# Mutations in a minibinder against a DUF2203 domain-containing protein

Target sequence, from a DUF2203 domain-containing protein: MGLFTVAEARAELANLRETLDELVRVRADAAELAVSLTPDGDPSPLGGLPELKAAQARLDDLMTVVQQTGAELKGFAPLLIDFPAELDGVPVRLCWLEGDDDLTWYHRADIGFAGRRPLP

Starting minibinder, 71 residues: GPKRRMEFMLYADGPVEDAGVRAKIEEDLELAKEAVFTYGFDEAIVTVFDDSSGEVTRFVVDEDLNVTERR

Here is the predicted structure of the unmutated complex.
């Protein structure tokens, strides 16, 4: 019952667009802030430690939103999101990678990447 | 084409030797290995930012799933 059809996964991905866009922006902010706080780092116009902590908390919230859909966040930079699904009775993962317009790939759940194929 | 890299960022409040931080590192390393093995990335990196010291530690997973720690 935790499986997506392709249509459901595409609809959920569309519903997540604003969340994913913010995740990418906050991810960049957090990375800049973290580097600026290293001993050799240049100060950031974004701020200091309080701003980094806020960005970290926002990232956690945004990742939770993604996970609550039943999608699996398998990679952070770039974002890699899997939707558990079934094609012709076979368990698969529908894969979305940051930069993709829509879901373009899948692989069988029991084979992993060796079985990765483009969606029809 | 360019080398495909997957990155994970872990923001910690302590050194990588702390048990709680180590547990989170191991969780991300499992995902990093999956990125290489399952999703075909050429390497994956877990970067740990120690907010308390400003130290940065990187754990690099290569194509053979070997993990190398770098400061």
């Amino acid at each position: 019952m935790g499986l997506f059809t392709v249509a459901e996964a595409r609809a959920e991905l569309a519903n997540l667009r604003e969340t994913l866009d913010e995740l990418v922006r906050v991810r960049a902010d957090a990375a800049e802030l973290a580097v600026s706080l290293t001993p050799d780092g240049d100060p950031s116009p974004l701020g200091g430690l309080p701003e980094l902590k806020a960005a970290q908390a926002r990232l956690d919230d945004l990742m939770t939103v993604v996970q609550q859909t039943g999608a699996e966040l398998k990679g952070f930079a770039p974002l890699l999101i899997d939707f558990p699904a079934e094609l012709d009775g076979v368990p698969v993962r529908l894969c979305w990678l940051e930069g993709d317009d829509d879901l373009t790939w899948y692989h069988r759940a029991d084979i992993g990447f060796a079985g990765r194929r483009p969606l029809p | 084409g360019p080398k495909r890299r997957m990155e994970f960022m872990l923001y910690a409040d302590g050194p990588v030797e702390d048990a709680g931080v180590r547990a989170k590192i191991e969780e991300d390393l499992e995902l990093a290995k999956e990125a290489v093995f399952t999703y075909g990335f050429d390497e994956a990196i877990v970067t740990v930012f120690d907010d308390s010291s400003g130290e940065v530690t990187r754990f690099v997973v290569d194509e053979d799933l070997n993990v190398t720690e770098r400061r």

The target site has two main parts. Helices present Ala30, Ala34, Leu37, Leu49 and Leu52 alongside the polar Lys53 and Gln56, while strands and loops contribute Lys74 through Pro78, Leu80, Asp82 and Phe113. All structures and binding effects here are computed, not measured. Each variant adds one binder mutation to the baseline, the best design so far.

1. What does Tyr11→Ser do in the binder's first strand? The modelled interaction gets far weaker, and the starting design remains the baseline. Tyrosine rests against the target's Ala30, Ala34, Leu52 and Gln56, a surface that serine is probably too small to cover. The variant cannot be placed reliably, so its own contacts are unknown.

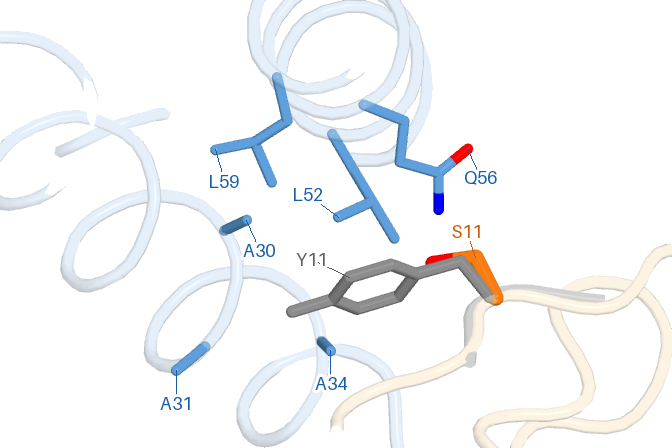
Tyr11→Ser overlaid on the baseline pose near target Ala30, Ala34, Leu52 and Gln56, with the old side chain gray, the new one orange and target residues blue. Each close-up shows one of several predicted models, with close polar atoms joined by dashes; the text goes by what most predictions agree on, which may be fewer bonds.

2. How does Thr38→Asp fare in the binder's first helix? Predicted binding is improved, and Asp38 joins the baseline. The backbone hydrogen bond with target Phe113 persists, though contact with Gly112 goes. Elsewhere, binder Phe49 gains packing against target Leu37 and Leu52, and binder Asp51 against target Lys53. The benefit may come from this altered seating, since the local contacts do not explain it.

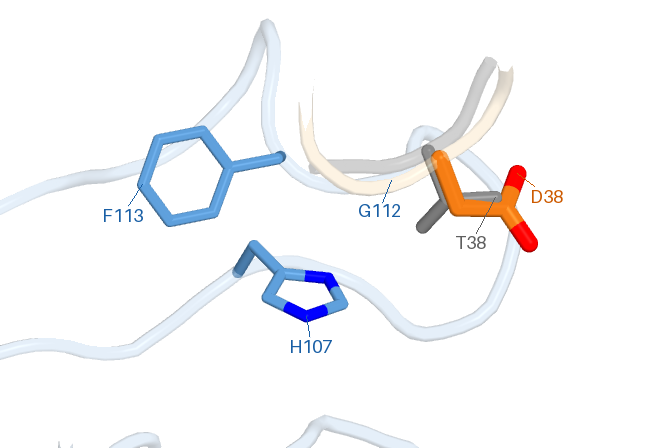
Thr38→Asp beside target His107, Gly112 and Phe113.

3. What follows from Phe49→Ile in the second strand? This variant is predicted to bind worse and is set aside. The phenyl ring spans the target's Ala34, Leu37 and Leu52, whereas isoleucine only grazes Ala34. Both are hydrophobic, so reach and shape seem to matter here.

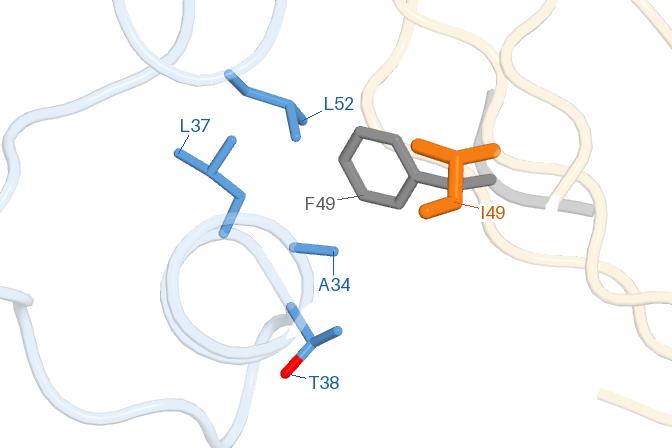
Phe49→Ile with target Ala34, Leu37, Thr38 and Leu52.

4. What is the effect of Asp51→Glu in a binder loop? It is predicted to be beneficial, and Glu51 is carried forward. Contact with target Leu49 and the salt bridge to Lys53 remain, while packing against Lys53 and a hydrogen bond to Gln56 are lost. Target Gln56 now bonds to the backbone of binder Tyr11, an arrangement the longer acid may permit.

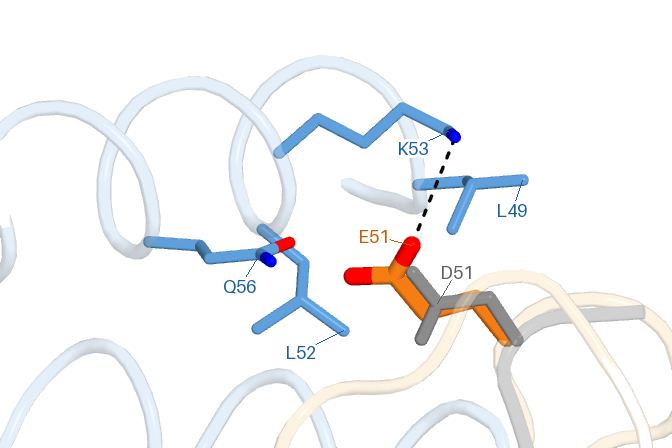
Asp51→Glu near target Leu49, Lys53 and Gln56.

5. How does Val56→Leu in the third strand compare? Predicted binding is essentially unchanged, so the baseline keeps valine. Leucine turns a glancing contact with target Thr38 into fuller packing, but that contact apparently adds little.

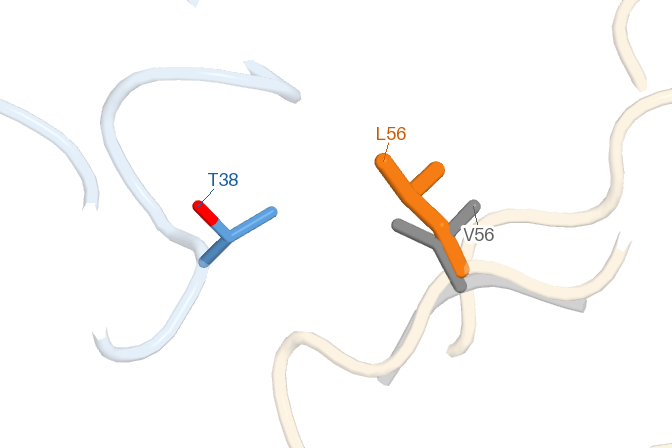
Val56→Leu next to target Thr38.

6. What happens with the charge reversal Glu7→Arg in the first strand? It is predicted to be roughly neutral and is not adopted. Either residue forms a backbone-to-backbone hydrogen bond with target Ala77, which probably explains why the charge matters little. Binder Phe8 loses contact with target Phe76 at no evident cost.

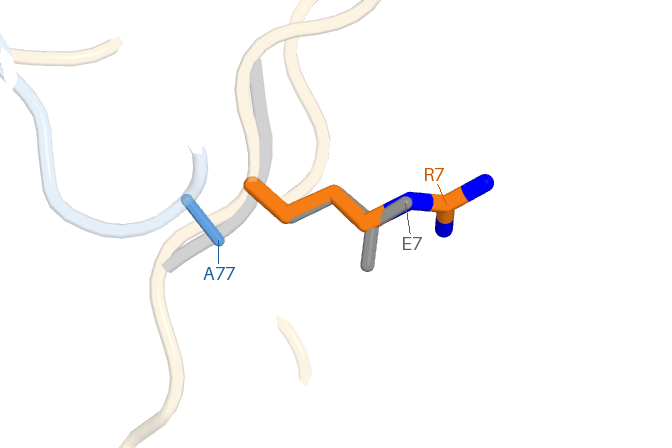
Glu7→Arg alongside target Ala77.

7. What does Glu34→Trp do in the first helix? The variant underperforms in silico, so Glu34 stays. Glutamate forms a salt bridge with target Lys74, while the bulky, uncharged tryptophan finds no lasting partner. Binder Tyr39 also stops packing against target Asp82. The missing charge pair is a likely cause.

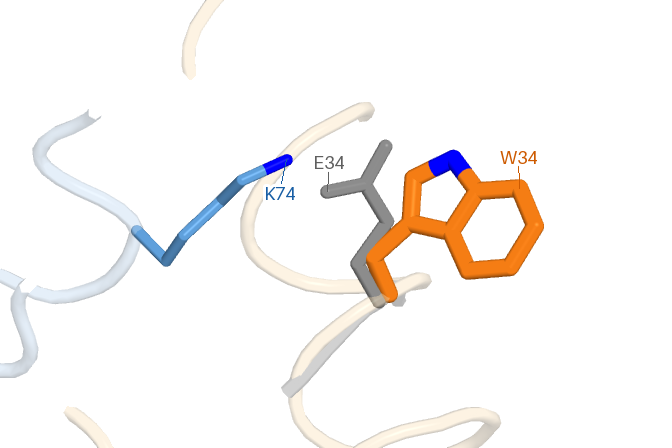
Glu34→Trp with target Lys74.

8. How does Phe8→Tyr fare in the first strand? The modelled interaction gets stronger, and Tyr8 enters the baseline. The ring still lies against target Gly75 and Phe76, and the residue now packs against Lys74 and hydrogen-bonds to its backbone. The added hydroxyl plausibly supplies a polar anchor without sacrificing aromatic packing.

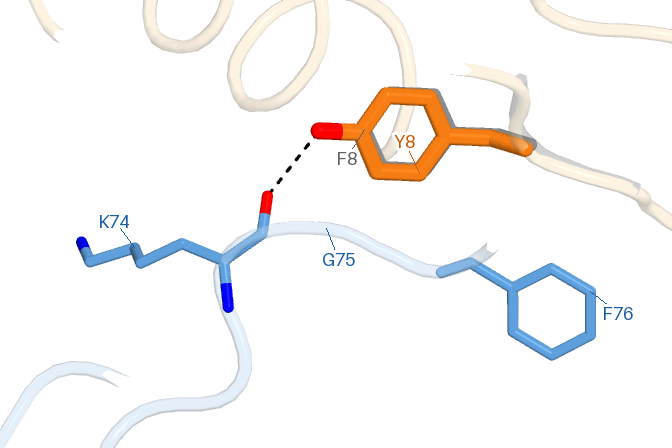
Phe8→Tyr beside target Lys74, Gly75 and Phe76.

9. What comes of Tyr11→Trp in the same strand? Predicted binding is sharply reduced, and the baseline stands. Tryptophan retains contact with target Ala30, Leu52 and Gln56 and adds Ala34, but the backbone hydrogen bond to Gln56 disappears. Despite new contacts from binder Met9 and Glu51, binder Asp13 loses its salt bridge to target Lys53, and binder Phe49 leaves target Leu37 and Leu52. The larger ring may push its neighbours out of position.

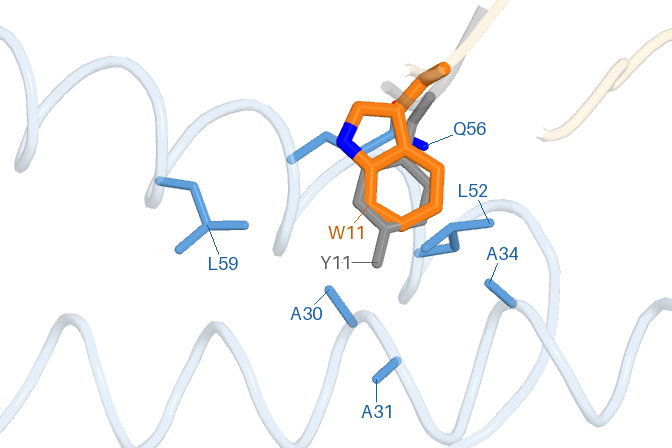
Tyr11→Trp among target Ala30, Ala34, Leu52 and Gln56.

10. What about Met6→Tyr, also in the first strand? It is predicted to be strongly deleterious and is dropped. Methionine fits among the target's Gly75, Ala77, Pro78 and Leu80. A rigid ring may not suit the space that this flexible chain fills, though the variant yields no dependable binding geometry to confirm that.

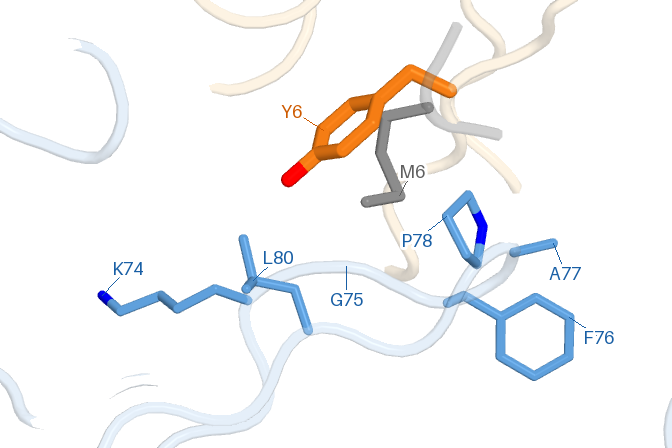
Met6→Tyr with target Gly75, Ala77, Pro78 and Leu80.

11. How does Leu31→Pro in the first helix turn out? The variant is predicted to bind far worse, so Leu31 is retained. Leucine lies against target Lys74, which proline scarcely reaches, and binder Tyr8 and Glu34 also lose their packing there. Binder Glu51 gains contact with target Lys53. Proline lacks the backbone NH that a helix uses, so distortion may compound the lost packing.

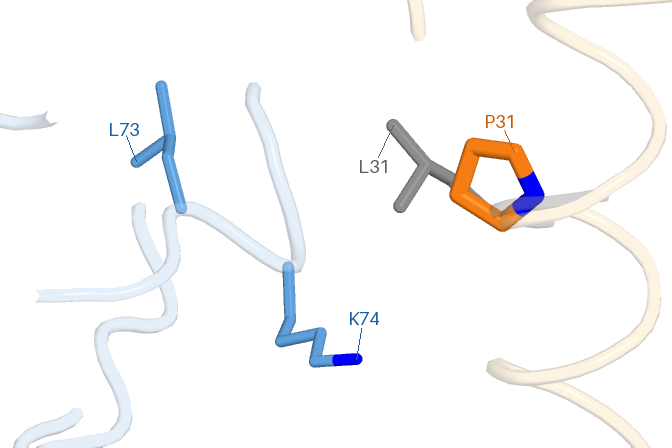
Leu31→Pro near target Leu73 and Lys74.

12. What does the loop reversion Glu51→Asp do? Predicted binding is reduced, and Glu51 stays. Both acids touch target Leu49 and pair with Lys53. Aspartate recovers its hydrogen bond to target Gln56, while the backbone of binder Tyr11 loses its own. This mirrors variant 4 and suggests that the backbone bond is the more useful one.

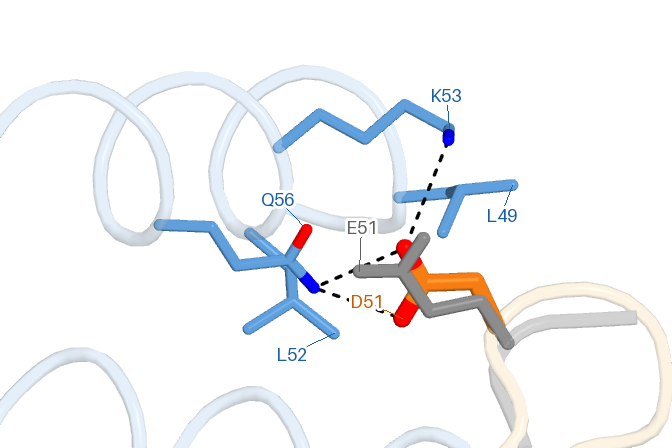
Glu51→Asp beside target Leu49, Lys53 and Gln56.

13. What is the effect of Phe41→His in another binder loop? The modelled interaction gets much weaker, leaving the baseline as it is. Phenylalanine sits against target Pro78, but the smaller, more polar histidine holds no consistent contact. Binder Leu31 and Glu34 also lose packing against target Lys74, although binder Arg4 reaches target Phe113. A nonpolar ring here may steady this side of the interface.

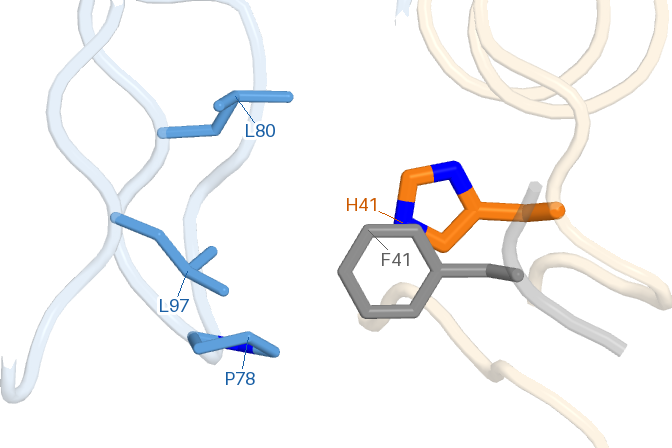
Phe41→His with target Pro78, Leu80 and Leu97.

14. How does Glu34→Arg in the first helix compare? It is predicted to bind worse and is not kept. Packing and a salt bridge with target Lys74 give way to two positive charges close together, while binder Met6 gains contact with target Phe76. Together with the tryptophan variant, this points to a preference for an acid.

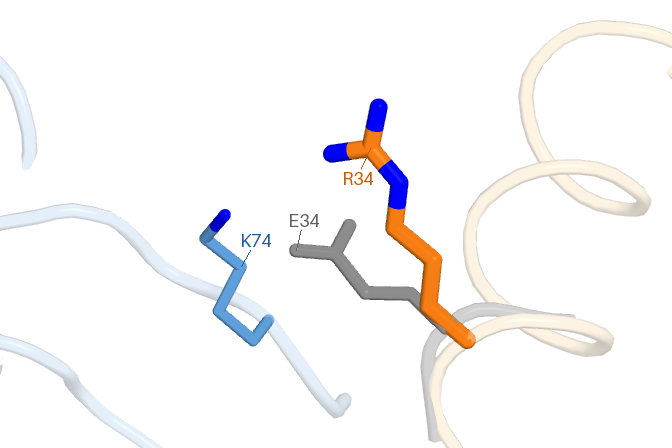
Glu34→Arg next to target Lys74.

15. What happens with Glu51→Arg in the loop? The mutation is predicted to be deleterious, so the baseline holds. Arginine extends the packing from target Leu49 to Leu52 and Lys53 and hydrogen-bonds to Gln56. However, target Lys53 loses its salt bridges with both binder position 51 and binder Asp13. Charge pairing appears to outweigh the extra contact.

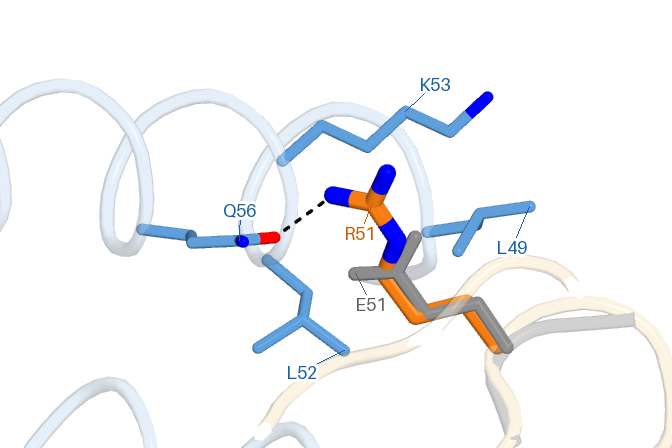
Glu51→Arg among target Leu49, Leu52, Lys53 and Gln56.

16. What follows from Tyr8→Met in the first strand? The variant underperforms in silico by a wide margin, and Tyr8 remains. Tyrosine covers target Lys74, Gly75 and Phe76 and bonds to the Lys74 backbone. Methionine has neither ring nor hydroxyl, a plausible explanation, but the modelled complex is too uncertain to assign contacts.

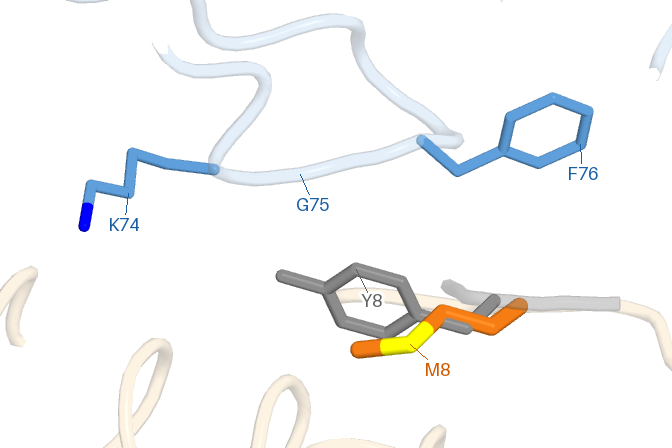
Tyr8→Met with target Lys74, Gly75 and Phe76.

17. How does Tyr11→Phe fare in that strand? The modelled interaction gets weaker, so tyrosine is kept. Phenylalanine still meets target Leu52 and Gln56 but loses the Ala30 contact and the backbone hydrogen bond to Gln56, while binder Met9 picks up target Ala31. The hydroxyl may help seat the residue, supporting the backbone bond indirectly.

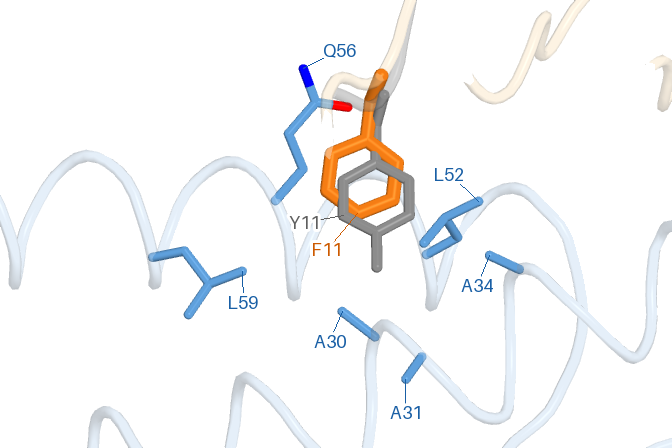
Tyr11→Phe near target Ala30, Ala31, Leu52 and Gln56.

18. What does Met6→Leu do in the first strand? Predicted binding is greatly reduced, and Met6 stays. Leucine touches target Gly75, Ala77 and Pro78 but misses Leu80. Binder Tyr8, Leu31 and Phe41 also lose contact with target Phe76, Lys74 and Pro78, respectively. Alongside the tyrosine variant, this suggests a need for a long, flexible, unbranched side chain.

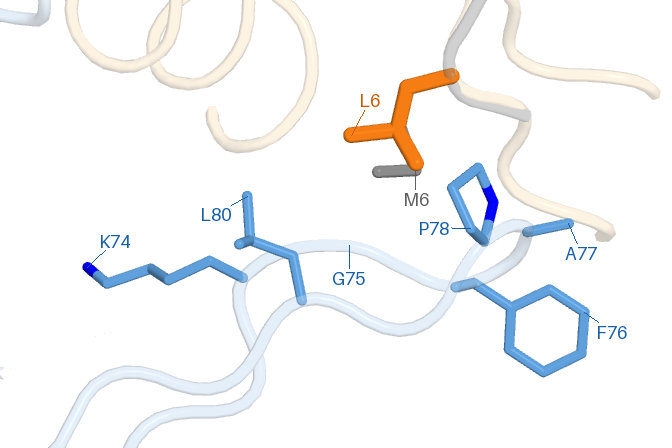
Met6→Leu beside target Gly75, Ala77, Pro78 and Leu80.

The best design combines Phe8→Tyr, Thr38→Asp and Asp51→Glu. It is predicted to bind far better than the starting design, and its interface is modelled with confidence.

Final sequence: GPKRRMEYMLYADGPVEDAGVRAKIEEDLELAKEAVFDYGFDEAIVTVFDESSGEVTRFVVDEDLNVTERR

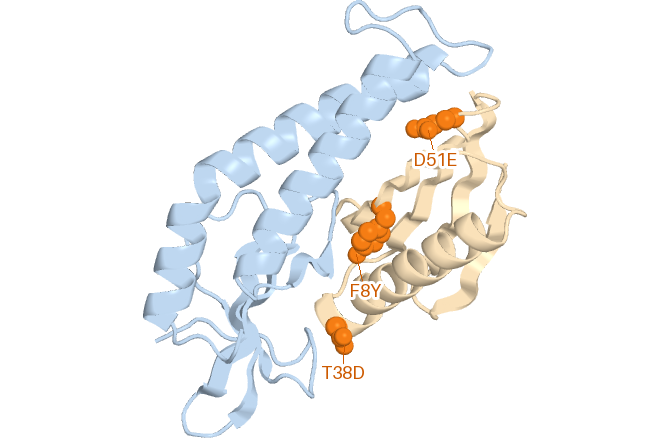
The whole final complex, with the target pale blue, the binder pale orange and the side chains of Tyr8, Asp38 and Glu51 as orange spheres.

Along the target's strands and loops, the predictions favor a flexible methionine at binder position 6 reaching target Leu80, and a nonpolar ring at 41 against target Pro78. Target Lys74 is best surrounded by tyrosine at 8, a helix-compatible leucine at 31 and an acid at 34. Binder Tyr39 also meets that lysine and hydrogen-bonds to target Asp82, though no variant tests it. Aspartate is preferred over threonine at 38, for unclear reasons.

On the target's helices, the predictions favor tyrosine at binder position 11, a broad hydrophobic ring at 49 and glutamate at 51, which joins binder Asp13 in pairing with target Lys53. Binder positions 7 and 56 tolerate the mutations tried. The changes to avoid, according to the predictions, are positive charge at 34 or 51, tryptophan at 34, proline at 31, histidine at 41, a branched or aromatic residue at 6, loss of the ring at 8 or 49, and a side chain larger or smaller than tyrosine at 11.